# Editing an antibody Fv against PqqD

The target is coenzyme PQQ synthesis protein D (PqqD) from Acidaminococcus: MKKEKENYLDRIPCHTSGYRWTRDEGGLVTIHVVHRGFFARLAQDFFNRPSVSHIDLDAFGSALWLSMDGKKNVGDLAQMMESRFGKQVYPLYERLIVFLQMLVQQQFITWKKI

The starting binder is an antibody Fv: VH: QVQLQQSDAELVKPGASVKISCKASGYNFGFSLMHWVKQKPEQGLEWIGYIDLGDGDTKYNEKFKGKATLTADKSSSTAYMQLNSLTSEDSAVYFCKMGPLDYWGQGTTLTVSS VL: DIVMTQSQKFMSTSLGNRVSVTCKASQNIRKHVAWFQQKPGQSPKTLIYSASYRASGVPDRFTGSGSGTDFTLTINNVQSEDLAEYFCQQYKSAPVTFGGGTKLEIK

Here is the predicted structure of the unmutated complex.
């Protein structure tokens, strides 16, 4: 079995191209998800559904998102989060990994290729 | 946690300029916004602007354009605010502040003797 | 500019009571609101951000609520150290703007 935990810290997360995001005047991030495609257009045209969803990140998620420069690995991000927030971010690695996995599942981030 | 240490109180003559510093000790976090806020005695808080410590981008309250100039030194995690052409209306306490979770600086009292 | 209005400039209460400080935005700002406490001679301290998230080290007797235009800071079980001025702030759009403040007095 691979050492998934150790390998995970060396991975480099990158923002998925094509997802727009904004930073409010307090530095908090919102990801804008545009609903597209044939069935999404039908829902918009016939069911008056919204064409954009907003995913608001809290202070920790926003700082993490903004720290992803395509160069920092997960270990670097963990160190930066601990430096910025101290005890507020504990349990650090559990929270970080779960959050990153959710971002991957939602396709908001990808992993840099070796 | 991040601490913001501002420079000492200033007593200056009308027409002069001052440069107030705000050092973010405890980490080097280059993509946070550093906000500057003015408070006069018995009056509310007034936003001057911010500087992005990562790339140096600034945003000013239109009221303070030409009065205030915001700069930063990323390597020392220090932000600066220069106030020009001082008048008695500039006498106030000036605060620096990072994001919503961070502490405010201790404040720098500026007295313009007229 | 988005105007933040705190209609009550002064409030008086007794120890142990519950008090609510209100703030109204001139336009919809969703949840882009923070609350600050400022004691005499001190710098402001962040209590609440994103309308309802409590900042680190802030007692859980401080709660924030609201969305859109109407926001409330609630202080339960008021303590003597809560003697302070309370400000709301919007950070949805520049210029960032503050409410005029509400001074809480303890009888």
């Amino acid at each position: 079995m691979k050492k998934e935990k150790e390998n995970y810290l060396d991975r480099i997360p990158c923002h998925t191209s094509g997802y727009r995001w904004t930073r409010d005047e307090g530095g908090l991030v919102t990801i804008h998800v545009v609903h597209r495609g044939f069935f999404a257009r039908l829902a918009q045209d016939f069911f008056n559904r919204p064409s954009v969803s907003h995913i608001d990140l809290d202070a920790f998620g926003s700082a993490l998102w903004l720290s992803m420069d395509g160069k920092k690995n997960v270990g670097d991000l963990a160190q930066m989060m601990e430096s910025r927030f101290g005890k507020q971010v504990y349990p650090l690695y559990e929270r970080l990994i779960v959050f990153l996995q959710m971002l991957v599942q939602q396709q908001f981030i990808t992993w840099k290729k070796i | 946690q991040v601490q913001l240490q501002q420079s000492d109180a200033e007593l200056v003559k009308p027409g002069a300029s001052v440069k107030i510093s705000c050092k973010a000790s405890g980490y080097n976090f280059g993509f946070s916004l550093m906000h500057w806020v003015k408070q006069k005695p018995e009056q509310g808080l007034e936003w001057i602007g911010y500087i992005d410590l990562g790339d140096g981008d600034t945003k000013y309250n239109e009221k303070f354009k030409g009065k205030a100039t915001l700069t930063a030194d990323k390597s020392s995690s220090t932000a600066y605010m220069q106030l020009n052409s001082l008048t008695s209306e500039d006498s106030a306490v000036y605060f620096c502040k990072m994001g919503p979770l961070d502490y405010w600086g201790q404040g720098t009292t500026l007295t313009v003797s007229s | 500019d988005i105007v933040m209005t705190q209609s009550q400039k002064f409030m008086s209460t007794s120890l142990g009571n519950r008090v609510s400080v209100t703030c109204k935005a001139s336009q919809n700002i969703r949840k882009h609101v923070a609350w600050f406490q400022q004691k005499p001679g001190q710098s402001p301290k962040t209590l609440i951000y994103s309308a309802s998230y409590r900042a680190s080290g802030v007692p859980d007797r401080f709660t924030g609520s609201g969305s859109g235009t109407d926001f409330t800071l609630t202080i339960n079980n008021v303590q003597s150290e809560d003697l302070a001025e309370y400000f709301c702030q919007q950070y949805k759009s520049a210029p960032v703007t503050f409410g005029g403040g509400t001074k809480l007095e303890i009888k």

The site combines a turn between two strands (R23 to L28), a neighbouring strand carrying H54 and D56, and a helical surface that includes A59, L66, M80, R84 and F85. Binder residues are marked HC (heavy chain) or LC (light chain), and unmarked residues belong to the target. Numbering is sequential along each chain.

Every structure and every effect on binding here comes from computation, not experiment. Each step is compared with the reference, the best design up to that point.

## HC F31M

What happens to binding in the HC F31M variant? It likely goes down.

In CDR-H1, HC F31 rests against L66, S67 and M80. With methionine, the model cannot place the antibody reliably. A flexible chain may be a poor substitute for a broad, rigid ring on this partly hydrophobic patch. The starting design remains the reference.

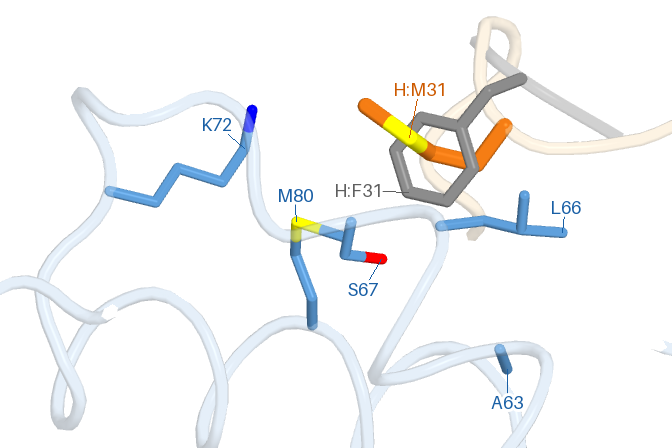
HC F31M near A63, L66, S67, K72 and M80, with the old side chain gray, the new one orange and target residues blue. Throughout, dashed lines are the polar contacts of just the one model drawn; the text goes by what most predictions agree on, which may be fewer bonds.

## LC Y91T

How does LC Y91T affect complex formation? Complex formation is predicted to be strongly favoured.

The CDR-L3 tyrosine lies against D24, E25, G26 and L28. Threonine keeps the backbone-to-backbone hydrogen bond with E25 and the packing on E25 and G26, gives up L28, and adds a hydrogen bond to D24. HC M98 also comes to rest on R84. A short hydroxyl side chain seems to suit this acidic turn better than a bulky ring. This variant becomes the reference.

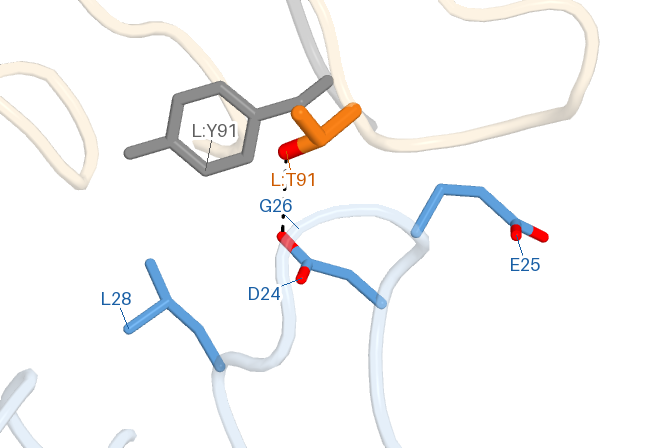
LC Y91T beside D24, E25, G26 and L28.

## HC L33I, LC H32Q and LC Y53W

Is this triple variant likely to gain or lose affinity? It is likely to lose a great deal.

HC I33 touches R23 much as leucine does, and LC W53 in CDR-L2 extends the tyrosine's contact with D58 to D56 and L57. In CDR-L1, however, LC Q32 only grazes D24, where histidine both packs and hydrogen-bonds. The HC G26 backbone bond to S83 also goes. Weaker contact with D24 is a plausible cause, though the edits cannot be separated. None is kept.

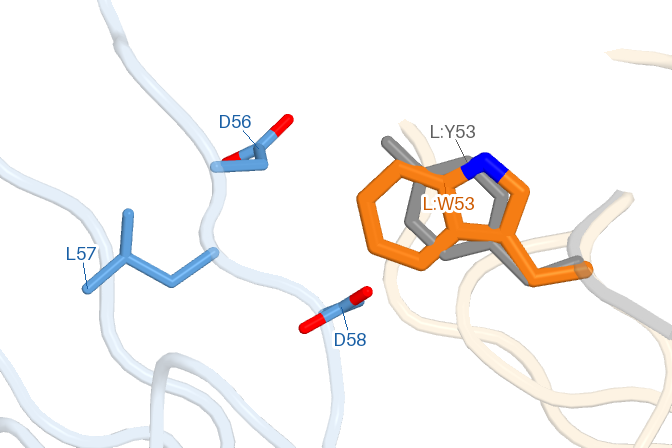
LC Y53W beside D56, L57 and D58.

## LC A94S

Could LC A94S strengthen binding? No, binding likely stays about level.

The CDR-L3 alanine packs against E25, whereas serine hardly reaches it, and HC M98 leaves R84. The added hydroxyl finds no hydrogen-bond partner on the target, and the reference is unchanged.

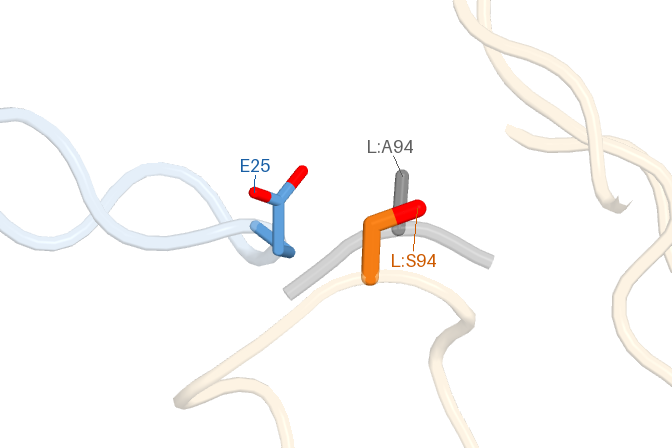
LC A94S next to E25.

## HC H35K

Does the HC H35K variant lose affinity? Yes, a loss is predicted.

This CDR-H1 histidine hydrogen-bonds to the E25 backbone. Lysine bonds to the backbone of G26 instead and packs there, forming no salt bridge with the acidic turn. HC G26, HC Y50 and HC M98 lose contacts with S83, E25 and R84, respectively, suggesting that the longer side chain unsettles the fit. Histidine stays.

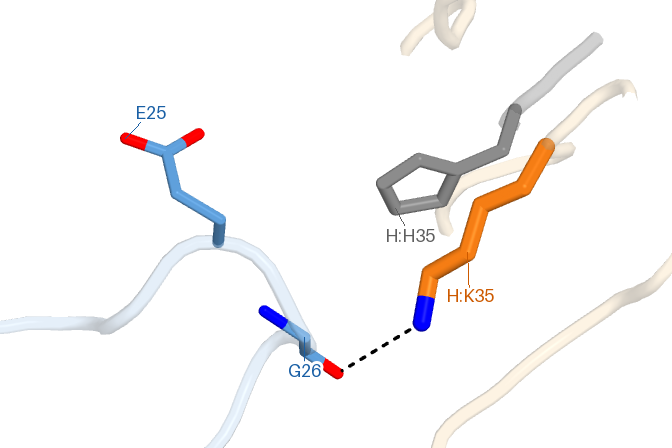
HC H35K beside E25 and G26.

## HC K59R and LC Y49E

Do these edits improve recognition of the target? No, recognition is predicted to worsen.

In CDR-H2, HC R59 preserves the lysine's packing and salt bridge with E25. The framework residue LC Y49 covers L28, D58 and A59 and hydrogen-bonds to the A59 backbone, but glutamate retains only L28. Trading a ring for a negative charge near D58 is the likelier culprit, and a new HC P100 backbone bond to R84 does not compensate. Both edits are dropped.

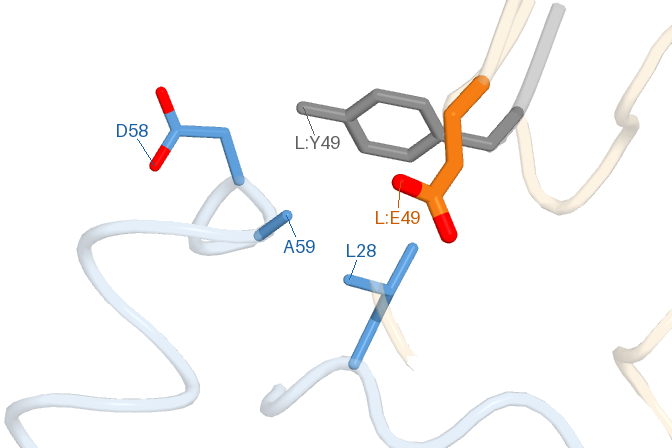
LC Y49E near L28, D58 and A59.

## HC S32I

What happens to binding with HC S32I? It likely stays put.

Isoleucine cannot make the CDR-H1 serine's hydrogen bond to R84, and the HC D52 salt bridge with R23 also disappears. In exchange, HC F29 meets M80, while HC F31 touches R23 and bonds to R84 through its backbone. These gains and losses appear to cancel, so the reference stands.

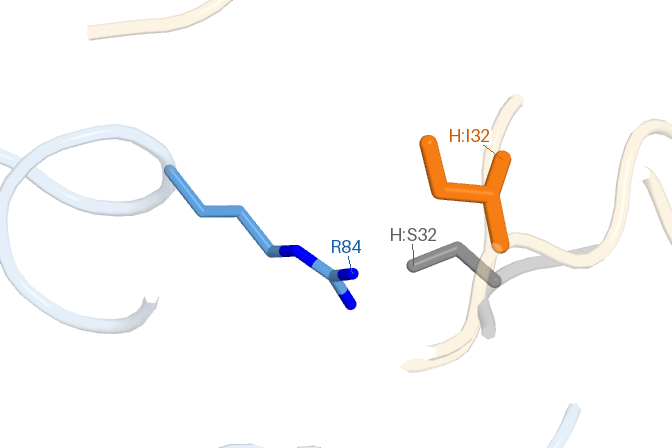
HC S32I next to R84.

## HC S32A and LC A94S

How does this pair affect complex formation? Complex formation is predicted to be favoured.

HC A32 also gives up the serine's bond to R84, and HC D52 again loses R23. However, HC F29 settles against K72 and D76, HC Q1 gains a backbone bond with S83, and LC S94 packs on E25. Alanine may let CDR-H1 seat more snugly. LC A94S is neutral alone, but alanine is untested alone, so the gain may need both. The pair enters the reference.

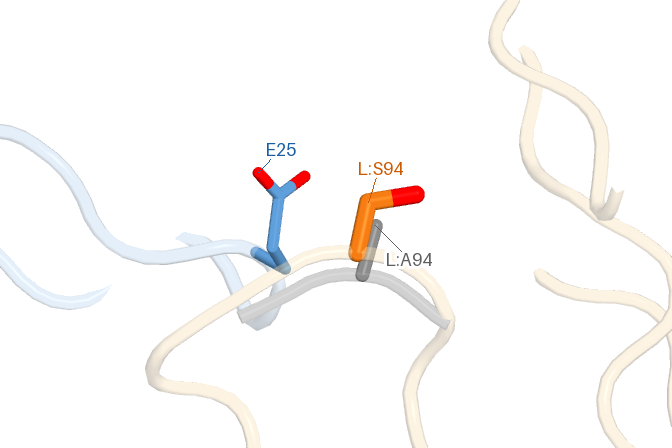
LC A94S beside E25.

## HC G99T, LC K31N and LC V96P

Is this variant likely to gain or lose affinity? Likely neither; affinity probably holds.

HC T99 in CDR-H3 hydrogen-bonds to the G26 backbone, and LC N31 in CDR-L1 to D56; their predecessors only brush these partners. LC P96 in CDR-L3 packs on E25 as valine does. Meanwhile, E25 loses its hydrogen bond from HC Y50 and its packing with HC K59, perhaps offsetting the new bonds. The edits are not adopted.

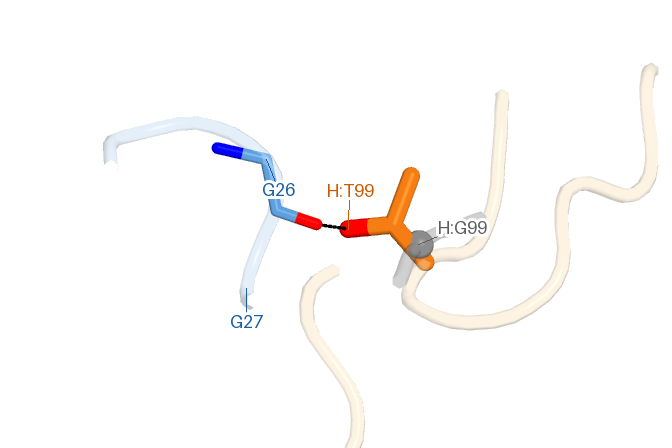
HC G99T beside G26 and G27.

## HC L33E, LC R30Q and LC T91H

Could these edits strengthen binding? No, they likely reduce it sharply.

In the reference, HC L33 leans on R23, LC R30 touches H54 and forms a salt bridge with D56, and LC T91 grips the turn. The variant has no dependable modelled placement. Glutamine removes the charge that pairs with D56, and histidine returns a ring to LC position 91, but no single edit can be blamed. All are discarded.

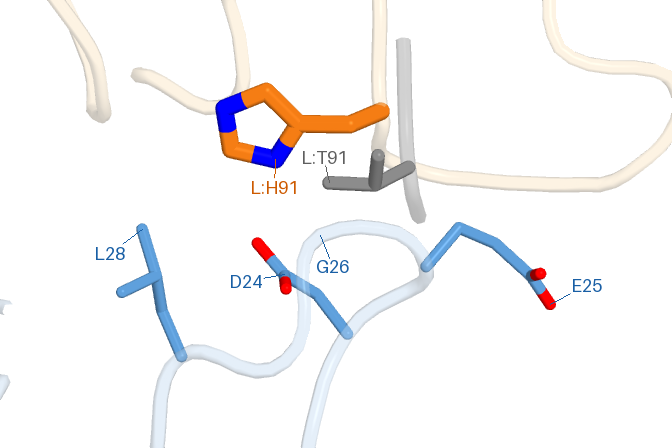
LC T91H with D24, E25, G26 and L28.

## HC G30L

Does the HC G30L variant lose affinity? Yes, the predicted loss is large.

This CDR-H1 glycine lies lightly against S67 and R84. Leucine reaches M80, and HC D52 regains R23, but HC Q1 and HC V2 lose their backbone bonds to S83 and R84. The loop may need glycine's small size or backbone freedom to keep the chain's N-terminus seated. Glycine stays.

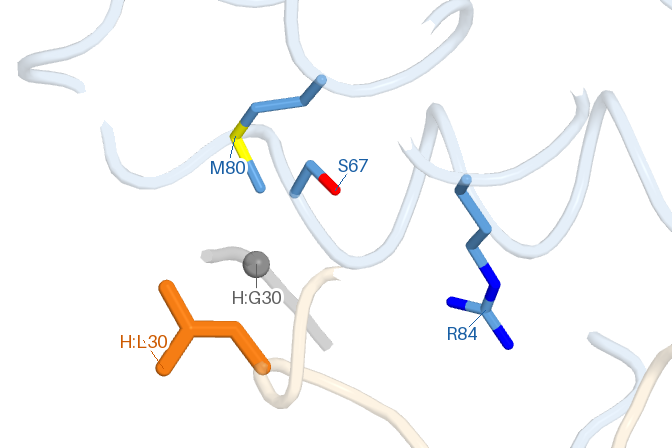
HC G30L near S67, M80 and R84.

## HC A32I, HC L33E and LC K92Y

Does this combination improve recognition? No, recognition is predicted to worsen greatly.

Locally it looks attractive: HC I32 packs more closely on R84, and HC E33 adds a salt bridge with R23. LC Y92 in CDR-L3, like the lysine, scarcely meets E25. Yet HC Q1 loses its bonds to S83 and Q88, and HC V2 its backbone bond with R84. Loosening the N-terminus again accompanies a steep decline, though the responsible edit is unclear. The reference is retained.

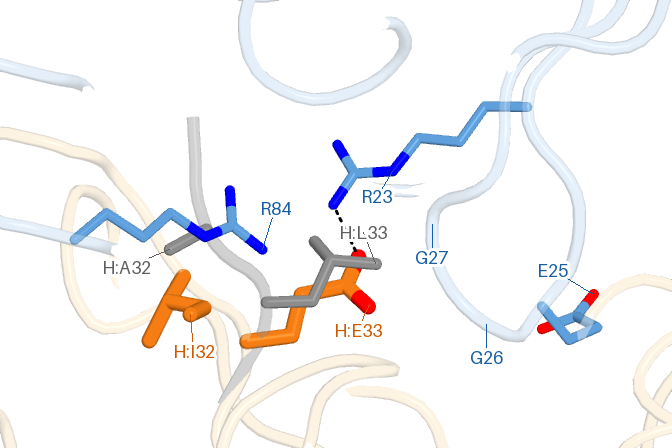
HC L33E and HC A32I near R23, E25, G26, G27 and R84.

## LC K31N and LC V96P

What happens to binding with this pair? It likely goes down steeply.

Here LC N31 makes no hydrogen bond to D56, while LC P96 still contacts E25. HC F29 leaves K72 and D76, and HC Q1 loses its bond with S83, although HC D102 gains a salt bridge with R84. The same pair is neutral alongside HC G99T, so that threonine appears to compensate, perhaps by holding the turn at G26. The pair is set aside.

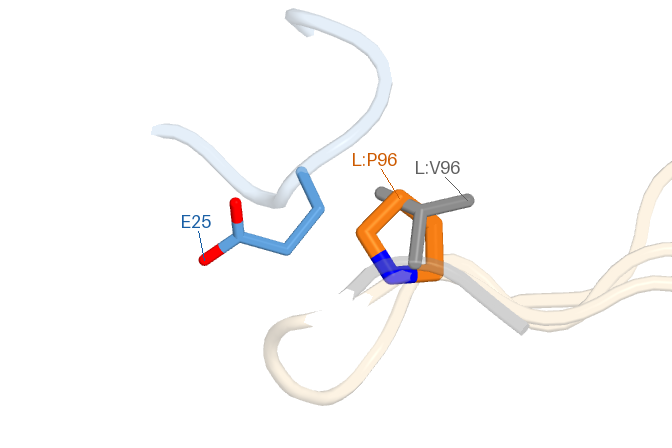
LC V96P next to E25.

## HC F31G

How does HC F31G affect complex formation? Complex formation is predicted to be disfavoured.

In the current reference, HC F31 packs against R23, G27 and L66, and its backbone bonds to S67 and R84. Glycine merely skims L66 and S67, and HC F29 loses K72. Together with the methionine result, this suggests that the pocket between turn and helix prefers a large ring. Phenylalanine stays.

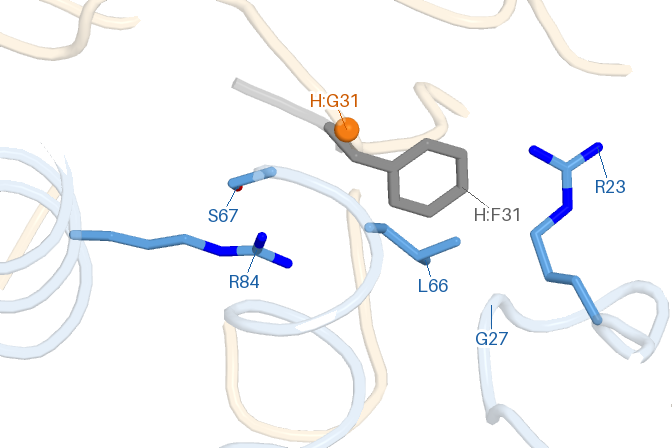
HC F31G near R23, G27, L66, S67 and R84.

## HC F29L, LC T91D and LC V96L

Is this variant likely to gain or lose affinity? It is likely to lose heavily.

The antibody adopts a different pose. HC L29 meets V98, abandoning the phenylalanine's patch on K72, D76 and M80. LC D91 and LC L96 leave the turn and end up near E6. Repulsion between aspartate and the acidic D24 and E25 could contribute, as could the missing ring. None of the edits is kept.

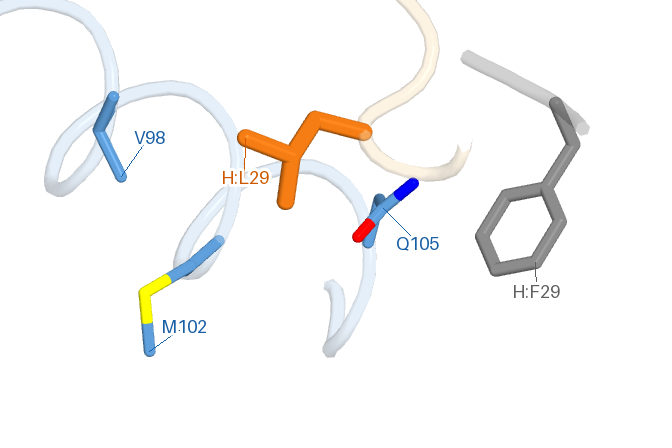
HC F29L near V98, M102 and Q105, with the old binder laid onto the new pose.

## HC A32I and LC T91D

Could this pair strengthen binding? No, it likely weakens binding substantially.

No trustworthy pose emerges. HC A32 has little contact with R84 to lose, and isoleucine there is tolerated in an earlier background. Suspicion therefore falls on LC D91, which replaces a hydrogen-bond donor to D24 with a like charge, although it is never tested alone. The reference holds.

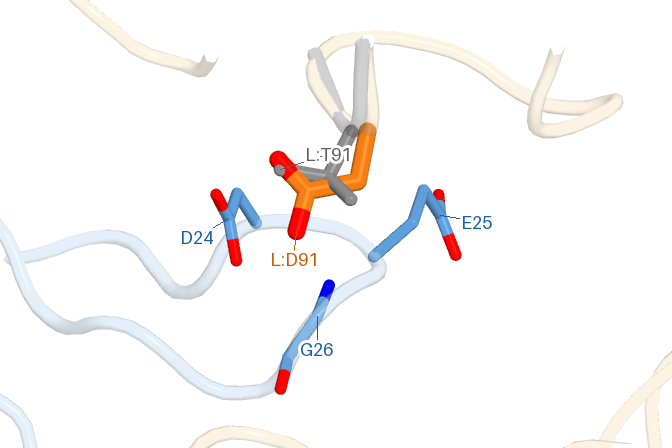
LC T91D beside D24, E25 and G26, with the variant laid onto the earlier design's pose.

## HC G54E, HC G99T and LC K31N

Does this variant lose affinity? No, it is predicted to gain affinity.

HC G54 in CDR-H2 has no steady contact, whereas glutamate forms a salt bridge with K72, despite lying close to the like-charged D69. HC T99 and LC N31 again hydrogen-bond to the G26 backbone and D56, and LC R30 trades packing on H54 for a bond to T30. Relative to the earlier neutral triple, this variant both adds HC G54E and retains LC V96, so either difference could matter. All three edits enter the reference.

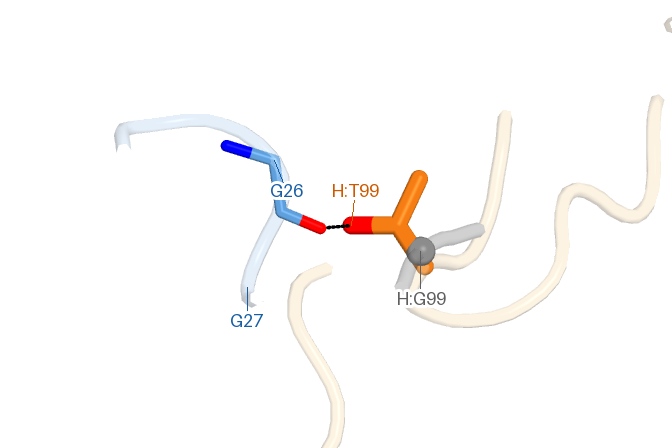
HC G99T beside G26 and G27.

## The resulting design

The best design carries HC S32A, HC G54E, HC G99T, LC K31N, LC Y91T and LC A94S. It has a confidently modelled interface and is predicted to bind far better than the start.

Its sequence is: VH: QVQLQQSDAELVKPGASVKISCKASGYNFGFALMHWVKQKPEQGLEWIGYIDLEDGDTKYNEKFKGKATLTADKSSSTAYMQLNSLTSEDSAVYFCKMTPLDYWGQGTTLTVSS VL: DIVMTQSQKFMSTSLGNRVSVTCKASQNIRNHVAWFQQKPGQSPKTLIYSASYRASGVPDRFTGSGSGTDFTLTINNVQSEDLAEYFCQQTKSSPVTFGGGTKLEIK

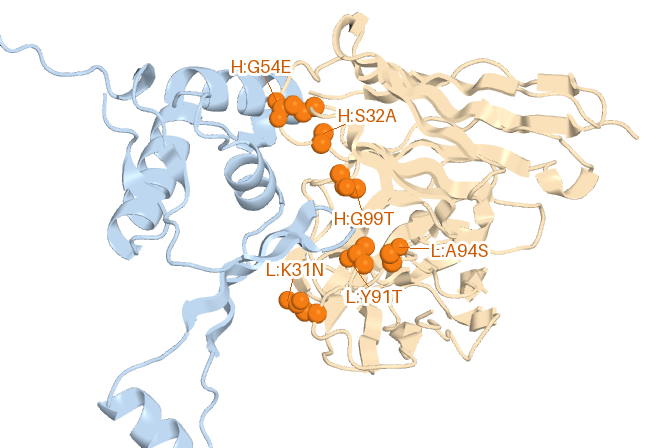
The final complex, with the target pale blue, the binder pale orange and side chains that differ from the start as orange spheres.

## What PqqD wants from a binder

At the acidic turn, the predictions favour compact hydrogen-bond donors. LC T91 is the clearest case, supported by LC H32 at D24 and HC T99 at the G26 backbone, while HC K59 supplies a positive charge for E25. Beside D56, the best design pairs LC R30 with LC N31, and it keeps the ring of LC Y49 over L28, D58 and A59.

On the helical surface, the predictions favour aromatic rings at HC F29 and HC F31, with glycine between them and a small residue at HC position 32. The backbones of HC Q1 and HC V2 should stay seated on S83 and R84. HC E54 can reach K72, though its separate contribution is unknown.

The models argue against lysine at HC position 35, leucine at HC position 30 and loss of the HC F31 ring. Combinations containing acids at LC positions 49 or 91 or HC position 33 also fare poorly. A new local contact is seldom expected to pay if the surrounding interface loosens.